Client: The target is Caffeine-induced death protein 2 from Kickxellaceae, or possibly one domain of it: MSGWNSDLSTLRELEERARAPEVEMSVRTCLNMSHFKATMRELRKVDDNIIIRMNTTNTASGDECQAFFRVLQTAYARREHDIAYCLSVLDDKLSQPPRKLSLESQRDWVASERSVERIVRSRTLDVFRSRCRFFEFPAEFEKDH

The starting design is an 85-residue minibinder: NKEEVIERALYLRDFIIDLGEQVALRIKKDKDKEKLKKLVKQFRKLAKSVDKNLKKVAEGKGKGLEEIRKSLEKNAKEFKKILKQ

Backbone model:
Amino acid sequence: MSGWNSDLSTLRELEERARAPEVEMSVRTCLNMSHFKATMRELRKVDDNIIIRMNTTNTASGDECQAFFRVLQTAYARREHDIAYCLSVLDDKLSQPPRKLSLESQRDWVASERSVERIVRSRTLDVFRSRCRFFEFPAEFEKDH
Amino acid sequence: NKEEVIERALYLRDFIIDLGEQVALRIKKDKDKEKLKKLVKQFRKLAKSVDKNLKKVAEGKGKGLEEIRKSLEKNAKEFKKILKQ
Repeated sequence: MSGWNSDLSTLRELEERARAPEVEMSVRTCLNMSHFKATMRELRKVDDNIIIRMNTTNTASGDECQAFFRVLQTAYARREHDIAYCLSVLDDKLSQPPRKLSLESQRDWVASERSVERIVRSRTLDVFRSRCRFFEFPAEFEKDH
Repeated sequence: NKEEVIERALYLRDFIIDLGEQVALRIKKDKDKEKLKKLVKQFRKLAKSVDKNLKKVAEGKGKGLEEIRKSLEKNAKEFKKILKQ
């Protein structure tokens, strides 16, 4: 049996899925609230999956904690990018008269998604901190979280 | 507890938004246009109330968690009332 750690290869696969998920946040998705919410829900499955793996690991090595962190960092960057992208799409549409009530409402909902992100990330990071107690976050990440 | 409050709020938020947008799509028919516009406004106001409660929870305050829970139950009752229209 080789000395390769299969858990690390699985975590690398999770990182790659977080970087290139099967769902896409397009202009059409941004302009359809149901599709926007479904896309965000799909992207947030990364948190559910990584929490399960963190909770089934009794003793996380430094390498495992680094791998967990890379998955989370990648997932959070993508979700923030997609929220910001949809806000730019909606702001562009709203700069053109007439200003539709439905677009104003949708812009409000997309903006409020950042509050949902804070809640979801806080739950996941609490688990991460409990499992990786000696892990030091990059300074830029701590400022944002 | 806080996690149960969060999960109930997220579920209610999603459900209200989905139903409100389905109603908004139906406004294109002339027959009940003004009634449907009023209903869409009611759903959007209710969903905003749920979002304000979510923001309070997201700000990490343990104080007032019971008041936030009560507000979410009030939101759920109002949602059920709108569905009966």

What does the site look like?

Consultant: It is mostly helical. The target offers nonpolar side chains at M33, L101, W109, V116 and I119, hydroxyls at S105, S112 and S115, acids at E104, D108 and E113, and bases at K37, R118, R123 and the loop residue R99. Every structure here is predicted, and every effect comes from comparing computed interfaces, with nothing measured. Each candidate is judged against the parent sequence, meaning the best design so far.

Client: What does D51L do, in the binder's second helix?

Consultant: Predicted binding is essentially unchanged. The starting design has no reliable placement on the target, so there are no old contacts to compare. The leucine rests against target S115, but brings no clear benefit and is not kept.

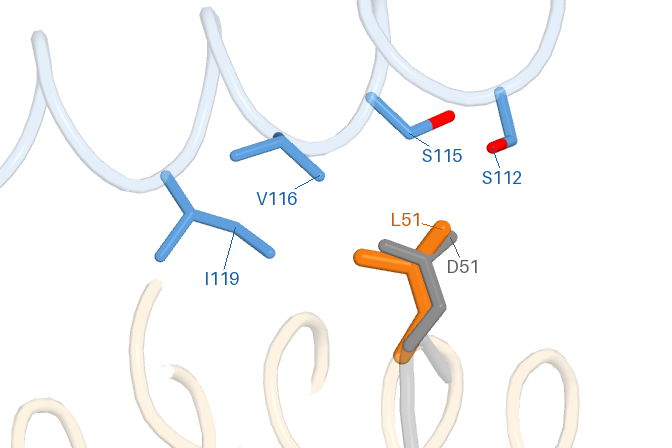
D51L near target S112, S115, V116 and I119, with the old side chain gray, the new one orange and target residues blue. Each close-up shows one of several predicted models, with close polar atoms joined by dashes; the text goes by what most predictions agree on, which may be fewer bonds.

Client: And A58V, further along that helix?

Consultant: Predicted affinity is lower. Valine is bulkier and less suited to helices than alanine, but neither version docks convincingly, so contacts cannot explain the loss.

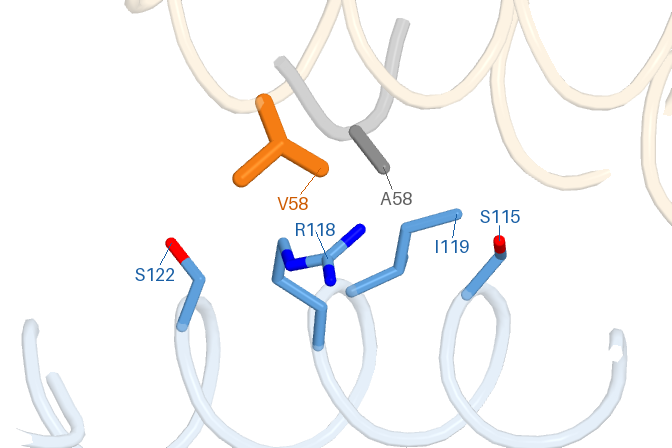
A58V beside target S115, R118, I119 and S122.

Client: What about E7M, in the first helix?

Consultant: It reduces predicted binding. An acid gives way to a flexible nonpolar side chain, and the binder's position stays uncertain.

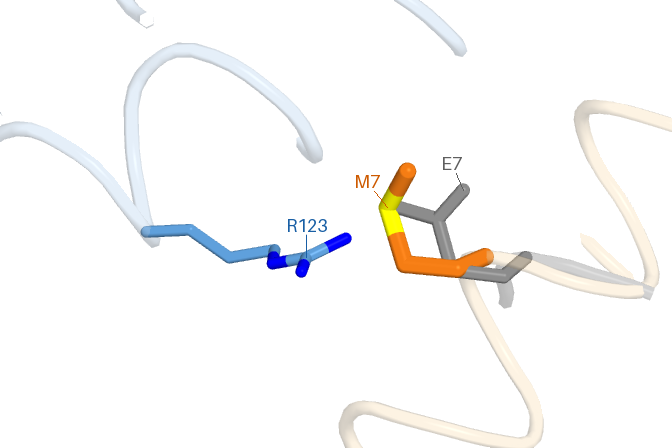
E7M shown with target R123.

Client: How does D18T fare, in the same helix?

Consultant: This candidate has lower predicted affinity. Threonine removes a charge and branches near the backbone, but there is no dependable interface to interpret.

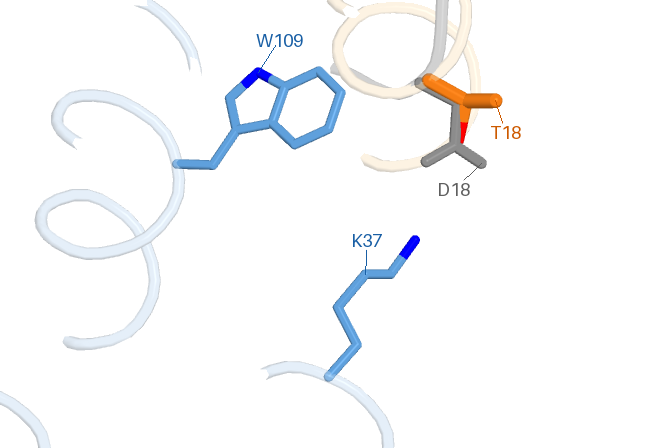
D18T near target K37 and W109.

Client: What about R13V+R44I, in the first and second helices respectively?

Consultant: Predicted binding is reduced. Both arginines become branched hydrophobic residues and docking remains unresolved, so neither replacement can be singled out.

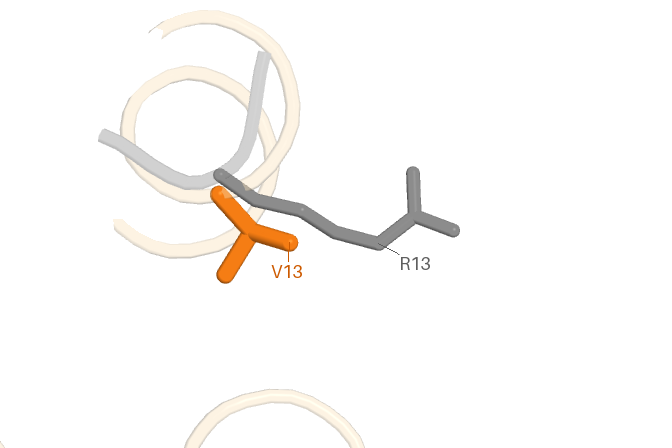
R13V, with no target residue close enough to draw.

Client: And E7M+D18E, both in the first helix?

Consultant: Together they lower predicted affinity. Pairing the methionine with a longer acid at position 18 still yields no trustworthy contacts.

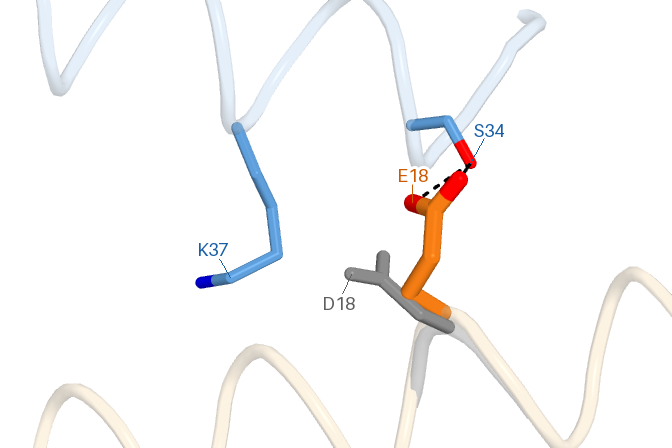
D18E beside target S34 and K37.

Client: What happens with K48L, in the second helix?

Consultant: Predicted binding is reduced. Trading a positive charge for leucine leaves the placement unsettled, and the starting design is still the parent sequence.

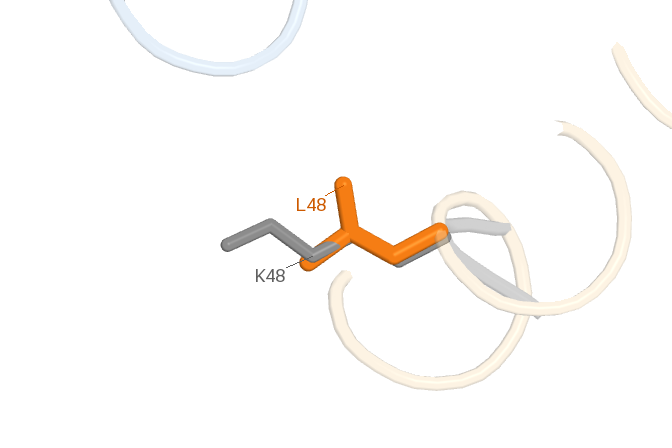
K48L, with no target residue near enough to show.

Client: And D14E, in the first helix?

Consultant: Predicted binding is greatly improved. The binder now takes a defined position, with its E14 forming a salt bridge to target K37. Glutamate is one methylene longer than aspartate and more comfortable in a helix, so reach and helix stability may both contribute. D14E is carried forward.

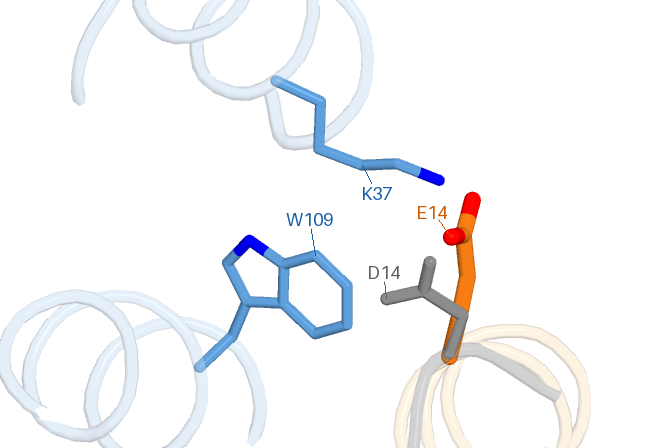
D14E with target K37 and W109.

Client: What does R44K do, in the second helix?

Consultant: Predicted affinity is far lower. In the parent sequence, R44 lies against target L101, E104 and S105 and forms salt bridges with target E104 and D108. With lysine, the binder no longer docks reliably. The charge is the same, which suggests that arginine's reach and broad hydrogen-bonding tip matter. R44 stays.

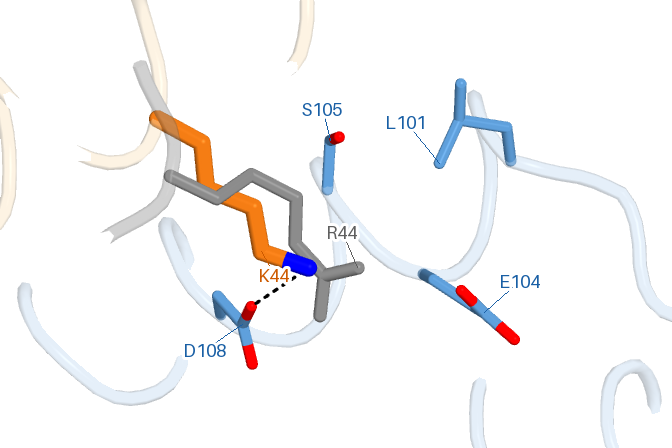
R44K among target L101, E104, S105 and D108.

Client: How about D51N, in that same helix?

Consultant: It improves predicted binding and joins the parent sequence. The aspartate touches target S112 and hydrogen bonds to S115, whereas the asparagine sits against target W109 and S112 and hydrogen bonds to S112. Elsewhere, binder R13 gains a hydrogen bond to the backbone of target W109, binder L54 meets target S115, and binder K28 is no longer near the like charge of target K100. The neutral amide may let the helices seat better.

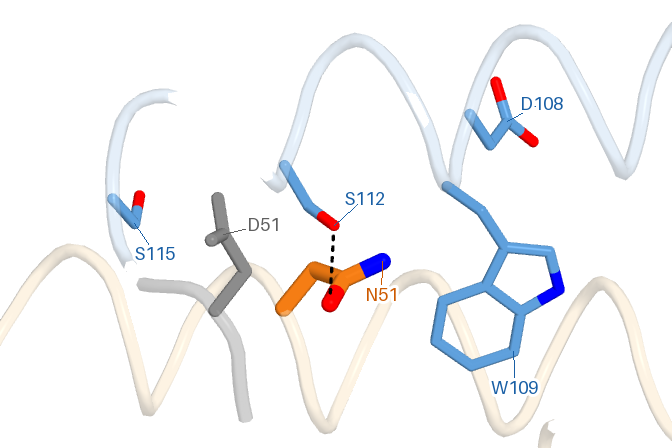
D51N near target D108, W109, S112 and S115.

Client: What about R13F, in the first helix?

Consultant: Predicted binding is sharply reduced. Binder R13 lies against target W109 and V116, hydrogen bonds to the W109 backbone and S112, and forms a salt bridge with E113. Phenylalanine touches those same residues but cannot make the polar bonds, the likely cause of the loss. New links from binder E14 to target R41 and binder E21 to target S34 do not compensate.

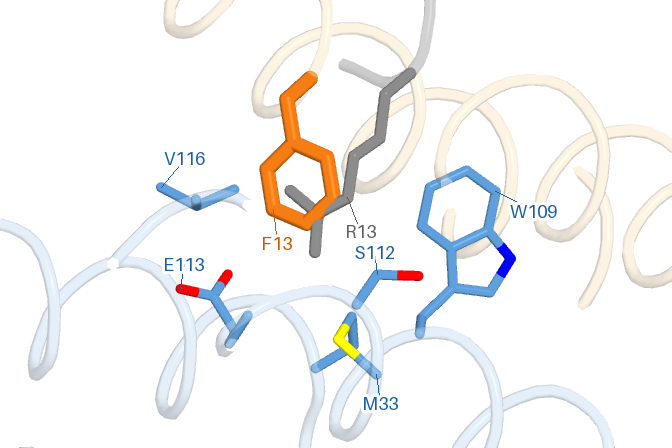
R13F among target M33, W109, S112, E113 and V116.

Client: And A58E, in the second helix?

Consultant: Predicted affinity is lower. Like alanine, the glutamate contacts target R118 and I119, and it even adds a salt bridge to R118, so the contacts alone do not explain this. Since valine also loses here, albeit in an unsettled complex, a small helix-friendly residue may fit best.

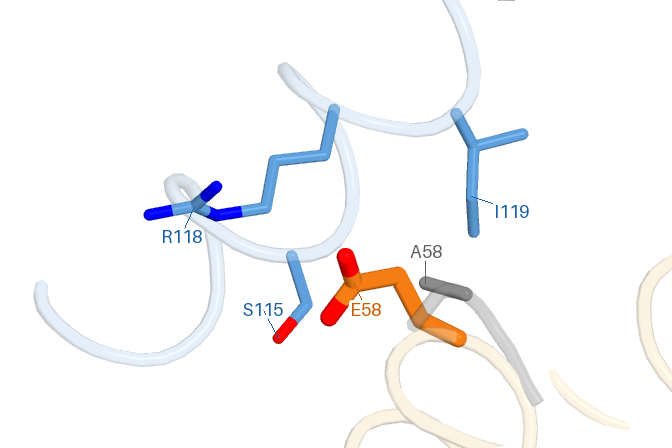
A58E beside target S115, R118 and I119.

Client: How does E3D+A47D do, across the first and second helices?

Consultant: The pair reduces predicted binding. Binder position 3 keeps its salt bridge to target R123, and position 47 still touches target W109. Placing a charge against tryptophan could be costly, as could aspartate's poor fit in helices, but the replacements cannot be separated.

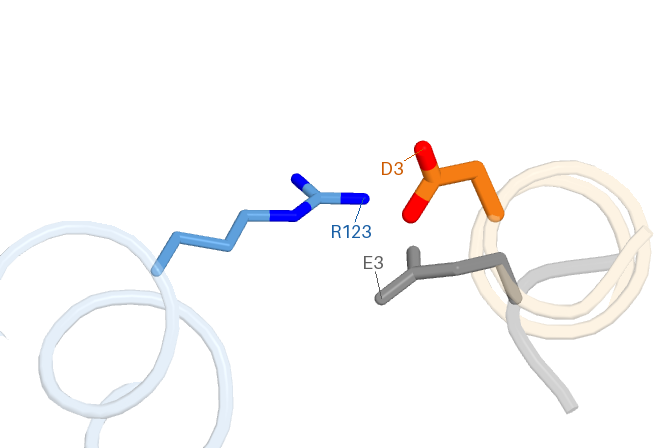
E3D shown with target R123.

Client: What about R13K, in the first helix?

Consultant: Predicted affinity is much lower, so R13 stays. The arginine's network with target W109, S112 and E113 gives way to a complex with no dependable arrangement. Positive charge alone seems insufficient, probably because lysine's amine cannot span the partners that a guanidinium group can.

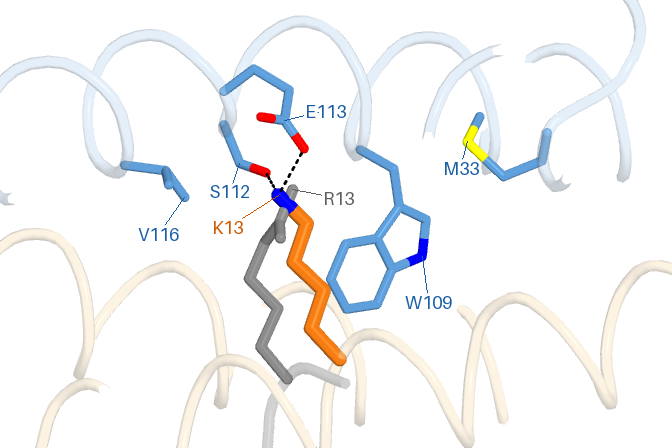
R13K among target M33, W109, S112, E113 and V116.

Client: And E21M+F43Y, in the first and second helices?

Consultant: Predicted affinity is higher, and both enter the parent sequence. Binder E21 only grazes target S34, and M21 has no lasting contact. Binder F43 has none either, but Y43 leans on target L101 and hydrogen bonds to S105. Binder I17 also reaches target S105, and binder V23 reaches target L101.

There are costs: binder R44 loses its bridge to target D108 and approaches positively charged target R99, while binder N51 and L54 lose packing against target S112 and I119, respectively. Tyrosine's hydroxyl is a plausible contributor to the gain, but no candidate isolates it.

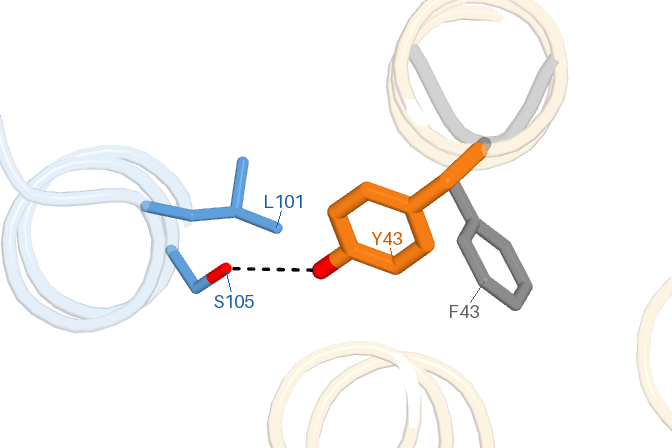
F43Y beside target L101 and S105.

Client: What does R13V do on its own, in the first helix?

Consultant: It greatly reduces predicted binding. Valine merely brushes target V116, giving up the arginine's bonds to target W109, S112 and E113, and the binder shifts. Its L10, E14 and I17 pick up target I119, R41 and K37, respectively, while its E14, I17 and V23 lose their packing on target W109, S105 and L101. Taken with phenylalanine and lysine, this suggests that arginine anchors the interface.

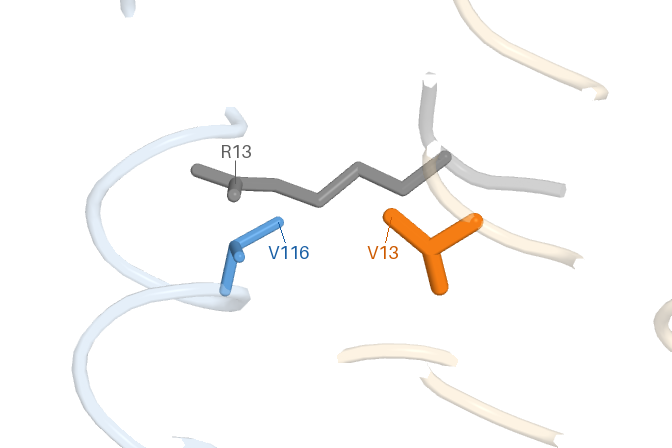
R13V near target V116.

Client: And I6T+E14N, both in the first helix?

Consultant: Predicted binding is about unchanged, and the parent sequence stands. Threonine keeps isoleucine's contact with target I119. Asparagine loses the salt bridge to target K37 and only skims W109, which glutamate rests against. New packing of binder L10, R13 and M21 on target I119, V116 and S102, respectively, may offset that. The K37 bridge therefore looks dispensable in this setting, despite the large gain from D14E.

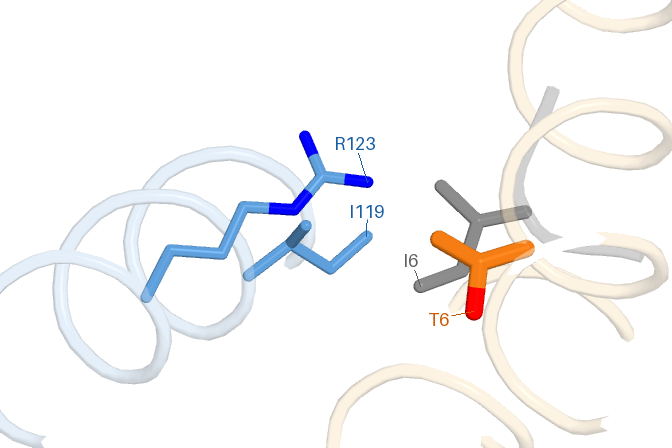
I6T with target I119 and R123.

Client: Which design is best overall?

Consultant: The one carrying D14E+E21M+F43Y+D51N, with a confidently modelled interface and far higher predicted affinity than the start: NKEEVIERALYLREFIIDLGMQVALRIKKDKDKEKLKKLVKQYRKLAKSVNKNLKKVAEGKGKGLEEIRKSLEKNAKEFKKILKQ

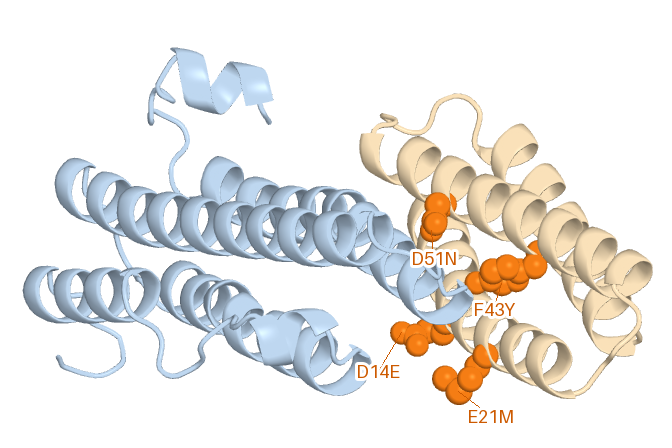
The final complex, with the target pale blue, the binder pale orange and side chains that differ from the start as orange spheres.

Client: So what does this target want from a binder?

Consultant: The predictions most clearly favor arginine at binder position 13, bonding with target W109, S112 and E113, and at position 44, facing target E104. They prefer glutamate to aspartate at position 14, beside target K37 and W109, although asparagine is tolerated alongside I6T. At position 51 they prefer asparagine to aspartate, even though it is not among the final design's main contacts.

Around these, the favored design surrounds target L101 with binder V23, I27, V40 and Y43, the tyrosine being supported only together with M21. Binder I17 supplies a nonpolar side chain against target M33, S105 and W109. At the other end, binder I6, L54, a small A58 and E59 cover the patch formed by target S115, R118 and I119, while binder E3 pairs with target R123.

The predictions argue against lysine in place of either key arginine, hydrophobic residues at position 13, valine or glutamate at 58, and aspartates at 3 and 47 together. They favor matching each side chain's shape and hydrogen bonding to its partners, since keeping a charge or adding a salt bridge does not by itself secure predicted affinity.